# Reading a nanobody interface with a chalcone isomerase domain protein

The target is a chalcone isomerase domain-containing protein from Gammaproteobacteria: MYKWFCLCFLLISSTVLASPIRDLSKVGTGEMSYLFWTIYEAEYYSGQHAITGEPDKNRQALKIEYLKSIESKALIQATIEQWQHLNYDANDIEQWAASLENLWPNVEPGNTLTLLLEEDGRSEFYFNNELIGTIRSESFGTAFLSIWLSEKTSEPELRRQLLGLNR

The starting nanobody (VHH) is: QVQLVQSGGGLVQAGGSLRLSCAASVRNFDNYFMGWYRQAPGKQRELVADISGDGDTKYADSGKGRFTISRDNAKNTVYLQMNRLKPEDTAVYYCHAWELAMLKTLAWGQGTQVTVSS

A model of the two together, with the target as the first chain:
Amino acid sequence: MYKWFCLCFLLISSTVLASPIRDLSKVGTGEMSYLFWTIYEAEYYSGQHAITGEPDKNRQALKIEYLKSIESKALIQATIEQWQHLNYDANDIEQWAASLENLWPNVEPGNTLTLLLEEDGRSEFYFNNELIGTIRSESFGTAFLSIWLSEKTSEPELRRQLLGLNR
Amino acid sequence: QVQLVQSGGGLVQAGGSLRLSCAASVRNFDNYFMGWYRQAPGKQRELVADISGDGDTKYADSGKGRFTISRDNAKNTVYLQMNRLKPEDTAVYYCHAWELAMLKTLAWGQGTQVTVSS
Repeated sequence: MYKWFCLCFLLISSTVLASPIRDLSKVGTGEMSYLFWTIYEAEYYSGQHAITGEPDKNRQALKIEYLKSIESKALIQATIEQWQHLNYDANDIEQWAASLENLWPNVEPGNTLTLLLEEDGRSEFYFNNELIGTIRSESFGTAFLSIWLSEKTSEPELRRQLLGLNR
Repeated sequence: QVQLVQSGGGLVQAGGSLRLSCAASVRNFDNYFMGWYRQAPGKQRELVADISGDGDTKYADSGKGRFTISRDNAKNTVYLQMNRLKPEDTAVYYCHAWELAMLKTLAWGQGTQVTVSS
């Protein structure tokens, strides 16, 4: 009964090299494609309830590996437009976007940008597995993740892939 | 606002060549992916070729090996060189521009007719 838990422990040990999300379980993977191009690959992670093993969304992570170079200003503008599409309040969007302007670097192929939403509601961003900053607004992390995970996402197939629903 | 102005095109015999041009009115042309679609009479518009801001290219099978997309970032211009043209290449050709972070076409050119006679 515990042999495959030991195997899961070995897999967790393998993910220690990715460090910021070692405690989380992968829920799904997907890719963002447009026309002839794959733009990024994404992985969604959540915690598991200790007793039941059911997904526990108190801790969540989204890891994005970029396959094209993108300037930070363009990443932030795209994020703003997705929050507008989801009908978030304009003042909230402005405050959240301002938090990103001093935080996100330009990205190049192979770079990763990871959001970790912690139990206390703070969001941590990692660039290539190194912590680059923390956003303490308790609304930011859920709003950011909703860009991919909301039923109203602009990318419903990517959502299904990230949530593991294509099985 | 992105505006695209096309030039080139016309009538050519089968086996001939044409070069299409598309000039963009933008400040940061390097940020845009550029490409070409075509639409034959009674058919849906189809993607022919696309080029990234830094020059990577992708082609649809229909023109692969015969068509070459290129860009001149100093002139804000994208080109489609079409060689060994066939009557099946007869269509209106449209350039388009899109931004990587936006993942949508931001502008279309006015279209240019390419007619390949047998």

The site combines the target's greasy Y34–L35–F36–W37 stretch, nearby M32 and I39, a loop carrying K68 and I70, and a helix bearing A78 and E81. The binder's CDR2 meets F36 and W37, while CDR3 reaches from Y34 to the helix.

All structures and binding changes here are predictions, with nothing measured. Numbering runs sequentially along each chain, without an antibody scheme. Each variant is built on the best design so far, the template, and substitutions always refer to the binder.

## 1. D54F

D54 in CDR2 only grazes the target's K68. The variant scores below the template. Phenylalanine reaches target S69, but the binder shifts, losing L103's contact with target M32 and T105's backbone hydrogen bond to Y34. That trade probably costs more than it brings.

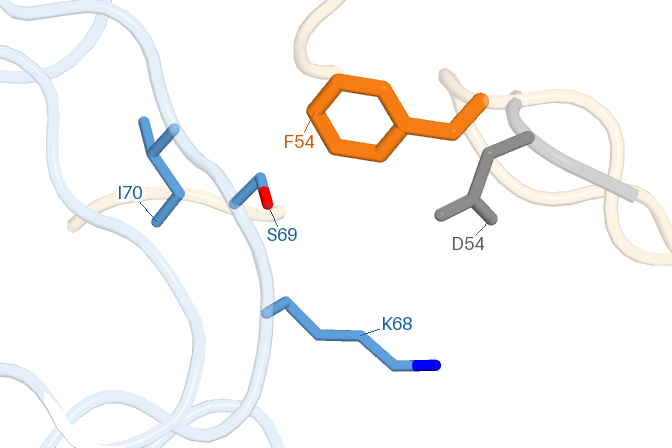
D54F beside target K68, S69 and I70, with the old side chain gray, the new one orange and target residues blue. Only one of the repeated predictions is pictured each time, with dashes for its possible hydrogen bonds; some don't hold up in repeat predictions, and the text doesn't count them.

## 2. L100I

L100 in CDR3 rests against target I39 and I70. Predicted affinity rises, making this the template. Isoleucine keeps both partners, and binder K104 gains a backbone hydrogen bond to target Y34. Branching nearer the backbone may settle the loop while preserving hydrophobic contact.

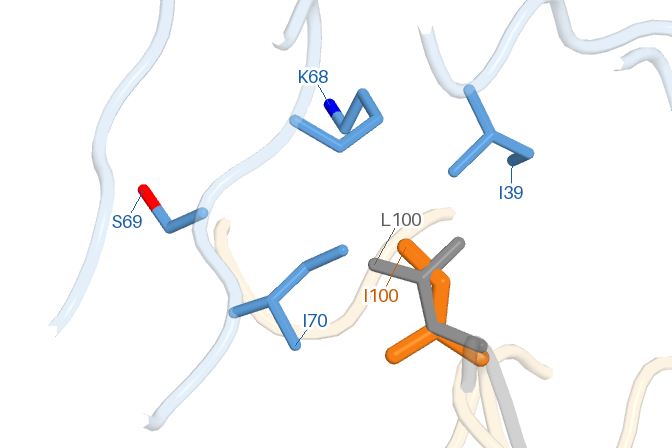
L100I with target I39, K68, S69 and I70.

## 3. F33M, K58R

F33 in CDR1 contacts target W37 and K68, and K58 in CDR2 lies against F36 and W37. This pair scores far below the template. M33 keeps only W37, and R58 only F36. The binder moves, and L47, D50 and S52 also lose packing, suggesting a loosened grip on the greasy stretch.

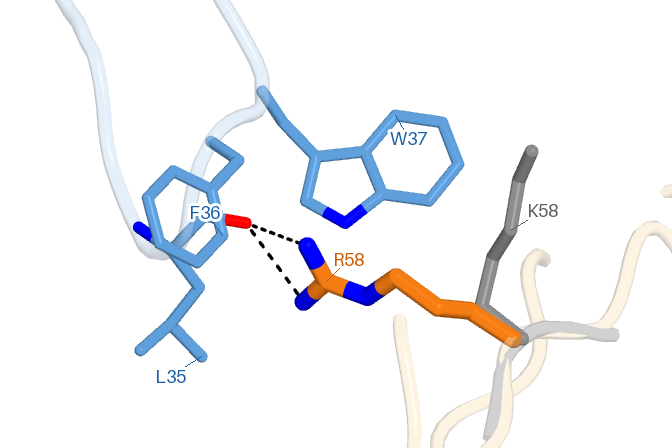
K58R near target L35, F36 and W37, with the old binder overlaid on the new pose.

## 4. F33Q, D56G

Alongside F33, this changes CDR2's D56, which touches target W37 and forms a salt bridge with K68. Predicted affinity falls. Q33 merely brushes W37, G56 makes no lasting contact, and the binder docks differently. The missing salt bridge is a plausible contributor.

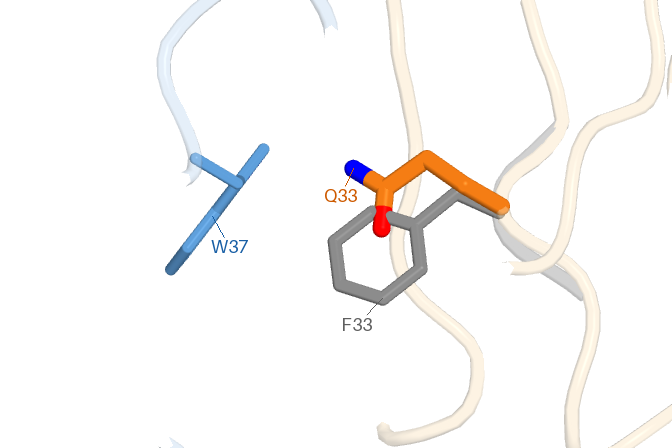
F33Q beside target W37, with the old binder overlaid on the new pose.

## 5. Y59I, W98M, T105F

Y59 in CDR2 skims target F36. In CDR3, W98 spans Y34, L35 and W37, and T105's backbone hydrogen-bonds to Y34. The result scores below the template. M98 retains only Y34, while I59 and F105 are disengaged. Methionine probably cannot cover what the broad tryptophan ring does.

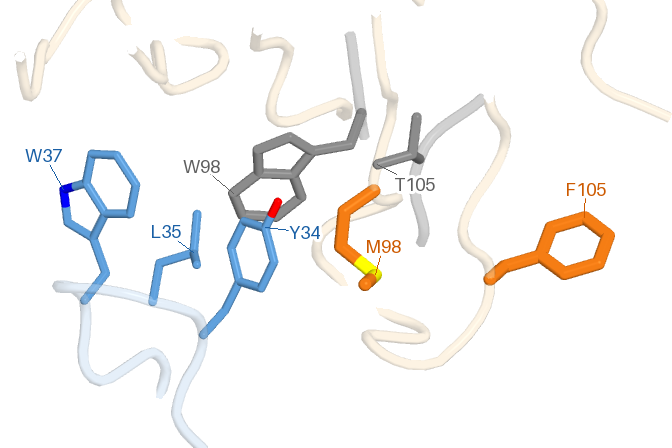
W98M and T105F with target Y34, L35 and W37.

## 6. D50A

D50 in CDR2 touches target F36 and W37 and hydrogen-bonds to the latter. With alanine, predicted affinity falls. A50 still meets W37, but the bond disappears, the binder shifts, and W98 leaves L35 and W37. The aspartate seems to position the binder, likely by accepting a bond from the indole NH.

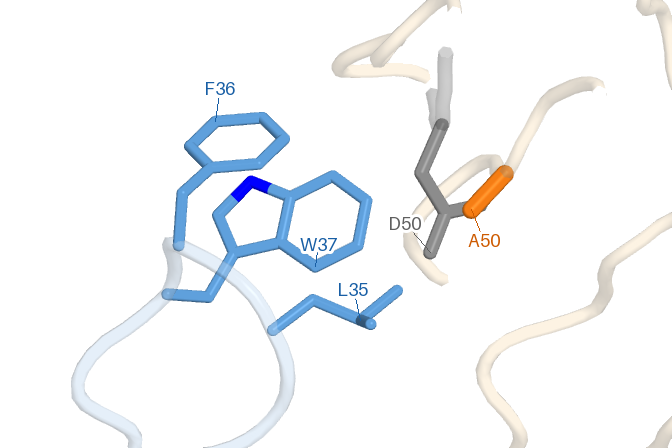
D50A with target L35, F36 and W37.

## 7. F33G, M102R

F33 contacts target W37 and K68, while M102 in CDR3 leans on E81. The variant scores above the template and replaces it. R102 forms a salt bridge with E81 and touches A78. G33 loses contact, but W98 and L103 now reach target I39 as I100 leaves it. Charge pairing and repacking could both contribute.

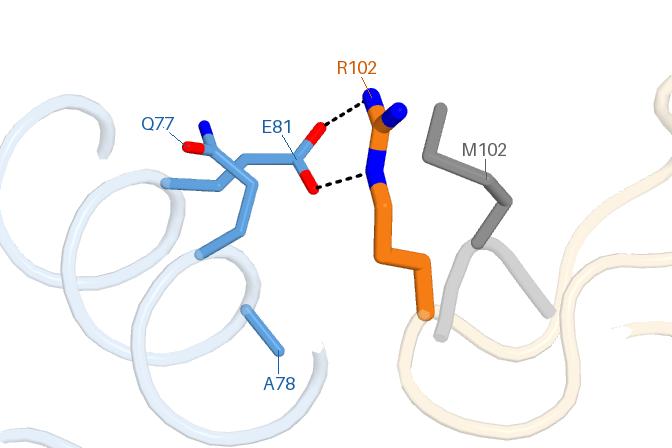
M102R facing target Q77, A78 and E81.

## 8. N31I, D56N, L103V

N31 in CDR1 grazes target E71, D56 pairs with K68, and CDR3's L103 covers M32, Y34 and I39. Predicted affinity falls sharply. I31 makes no lasting contact, and V103 keeps all its partners. Neutral N56 still touches W37 but cannot form the salt bridge, making it the leading suspect.

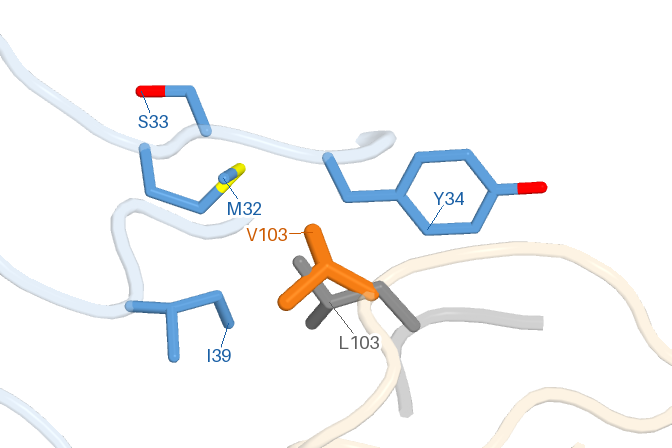
L103V with target M32, S33, Y34 and I39.

## 9. Y59F, R102D

Y59 is marginal against target F36, whereas R102 contacts A78 and pairs with E81. Together the substitutions score below the template. F59 remains marginal, and D102 puts a negative charge beside E81. Swapping attraction for repulsion is the likely cause.

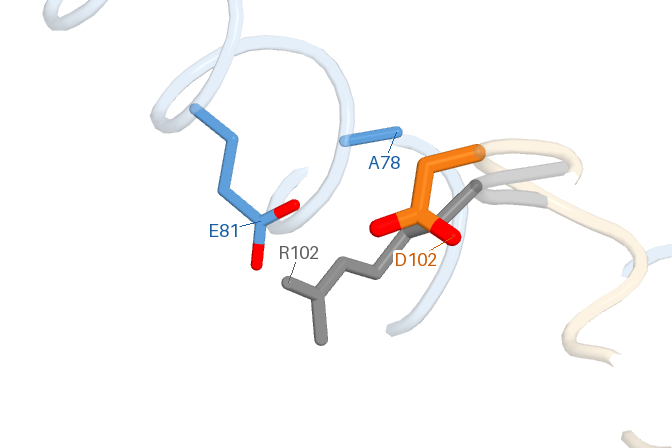
R102D facing target A78 and E81.

## 10. D54E, Y59F, I100D

D54 lightly touches target K68 and P109, Y59 brushes F36, and I100 sits against I70. A large fall in predicted affinity follows. E54 gains a salt bridge to K68, but binder D56 loses its own, and F59 changes little. D100 lies among I39, K68 and I70, where partly burying a carboxylate is probably costly.

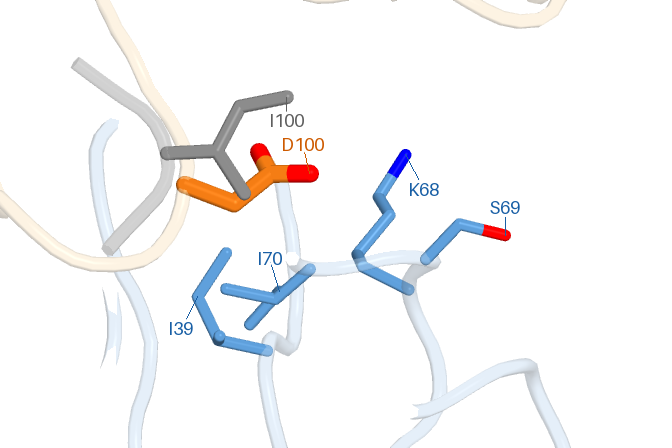
I100D with target I39, K68, S69 and I70.

## 11. D50A, I100V

D50 contacts target F36 and hydrogen-bonds to W37, and I100 touches I70. This combination scores far below the template. A50 meets both aromatics, V100 reaches I39 and I70, and binder D56 takes over hydrogen bonding to W37. That apparently fails to replace D50, though the smaller valine may share the blame.

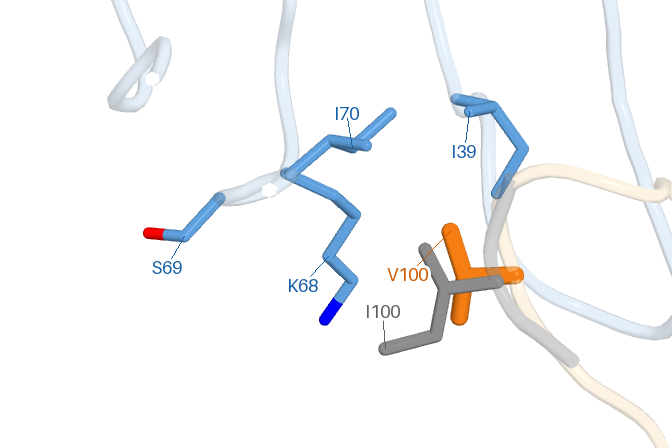
I100V with target I39, K68, S69 and I70.

## 12. Y32I, S52L, L103P

Y32 in CDR1 has no stable partner, S52 in CDR2 meets target W37 and K68, and L103 covers M32, Y34 and I39. Predicted affinity rises, and all three are carried forward.

I32 remains unengaged, L52 keeps W37 and K68, and P103 keeps M32 and Y34. Leucine may supply more hydrophobic surface and proline a stiffer loop, though neither is isolated. The gain comes despite binder D30 and E99 approaching like charges at target E71 and E81.

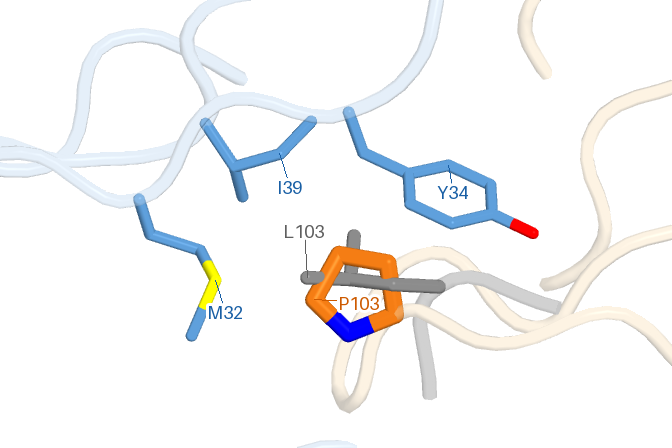
L103P with target M32, Y34 and I39.

## 13. T57D, E99N

T57 in CDR2 skims target W37, and E99 in CDR3 sits near the similarly charged E81. The pair scores above the template and becomes the new one. Both replacements touch those same partners only lightly, so relief of repulsion at E81 is the simplest interpretation.

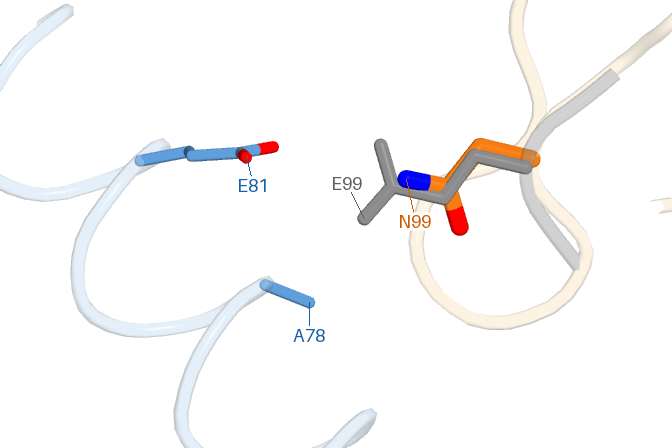
E99N near target A78 and E81.

## 14. H96R, K104H, T105A

In CDR3, H96 brushes target Y34 and L35, K104 grazes Y34, and T105 hydrogen-bonds to Y34 through backbone and side chain. Predicted affinity falls. R96 bonds to Y34, H104 stays peripheral, and A105 keeps only the backbone bond. Binder R102 also abandons E81 for target M32 and the I147 backbone, so the lost salt bridge may matter.

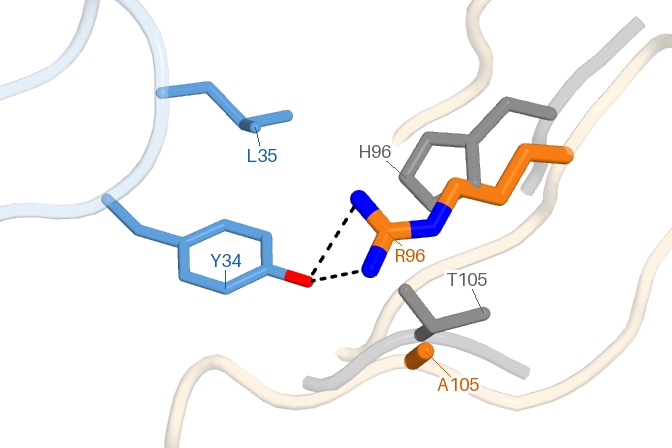
H96R and T105A with target Y34 and L35.

## 15. D50I, K58Q, Y59L

D50 hydrogen-bonds to target W37, K58 lies against F36 and W37, and Y59 skims F36. The variant scores far below the template. I50 contacts L35, F36 and W37, Q58 keeps its partners, and L59 disengages. Extra grease seems a poor exchange for D50's bond, especially as W98 loses L35 and I39 and R102 leaves E81.

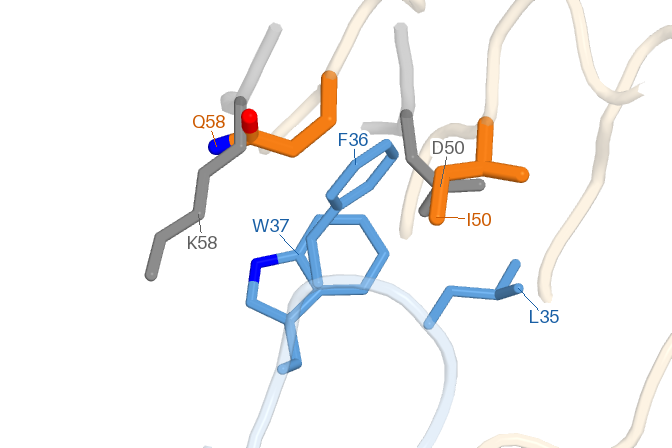
D50I and K58Q with target L35, F36 and W37.

## 16. L52W, Y59S, R102L

L52 touches target W37 and K68, Y59 grazes F36, and R102 lies along A78, E81 and Q82, pairing with E81. Predicted affinity is essentially unchanged, so the template stays. W52 adds I39, I70 and a hydrogen bond to the S69 backbone, while S59 remains marginal. L102 keeps the helix packing, and binder K104 takes over the salt bridge, perhaps offsetting the arginine's loss.

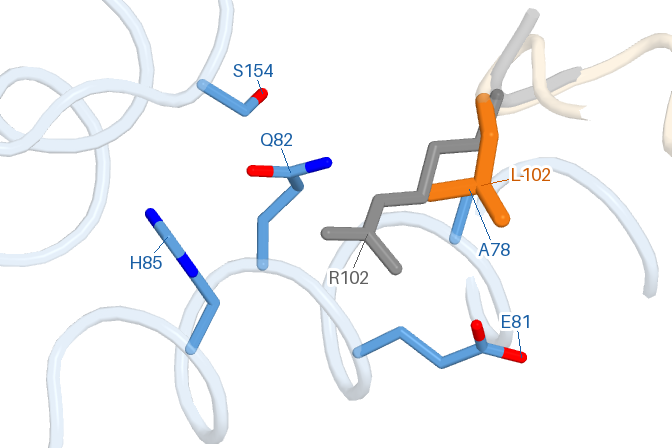
R102L with target A78, E81, Q82, H85 and S154.

## 17. L52S, D56S, K58Y

These CDR2 residues all contact target W37, with L52 and D56 also meeting K68, and K58 meeting F36. Predicted affinity falls steeply. S52 loses W37, S56 loses the salt bridge, and framework L47 leaves target L35. Y58 keeps its partners, so those losses are the likelier explanation.

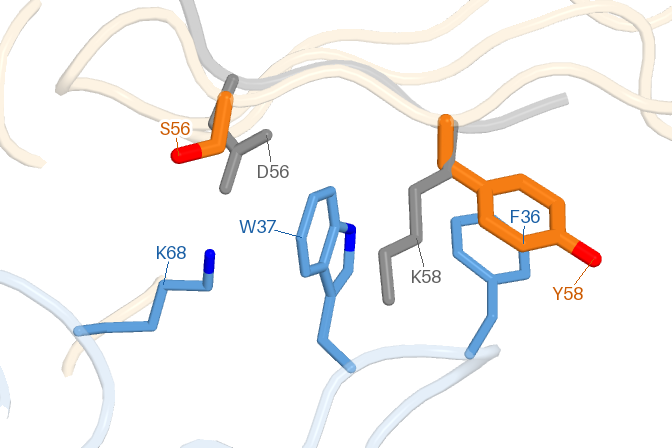
K58Y and D56S with target F36, W37 and K68.

## What this target wants

The best design is variant 13, carrying Y32I, F33G, S52L, T57D, E99N, L100I, M102R and L103P. It scores far above the start, with a confidently predicted interface: QVQLVQSGGGLVQAGGSLRLSCAASVRNFDNIGMGWYRQAPGKQRELVADILGDGDDKYADSGKGRFTISRDNAKNTVYLQMNRLKPEDTAVYYCHAWNIARPKTLAWGQGTQVTVSS

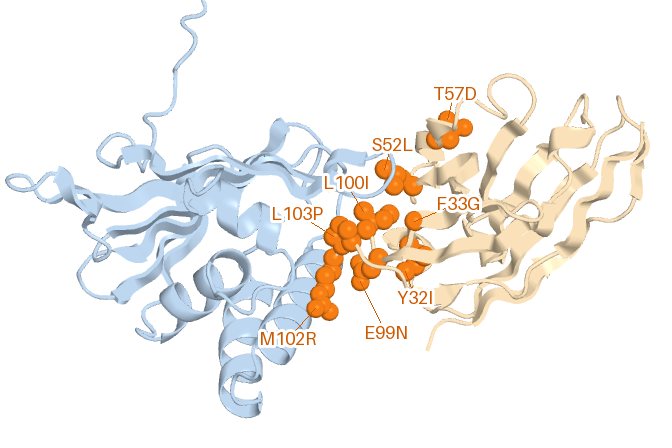
The final complex, with the target pale blue, the binder pale orange and side chains that differ from the start as orange spheres.

The predictions favor hydrophobic cover for the target's M32–I39 region, supplied by binder L47, L52, W98, P103 and the long side chain of K58. They also favor isoleucine at binder position 100, against target I70.

Polar anchors appear just as important: binder D50 bonding to target W37, D56 pairing with K68, and T105 bonding to Y34. Target E81 suits a positive partner, here R102, although K104 may be able to stand in.

The models argue against acids near target E81 or at binder position 100, against shrinking W98, and against trading away D50 or D56 even when packing survives. Only L100I and D50A test those interface preferences singly, so the rest are inferences from combined substitutions.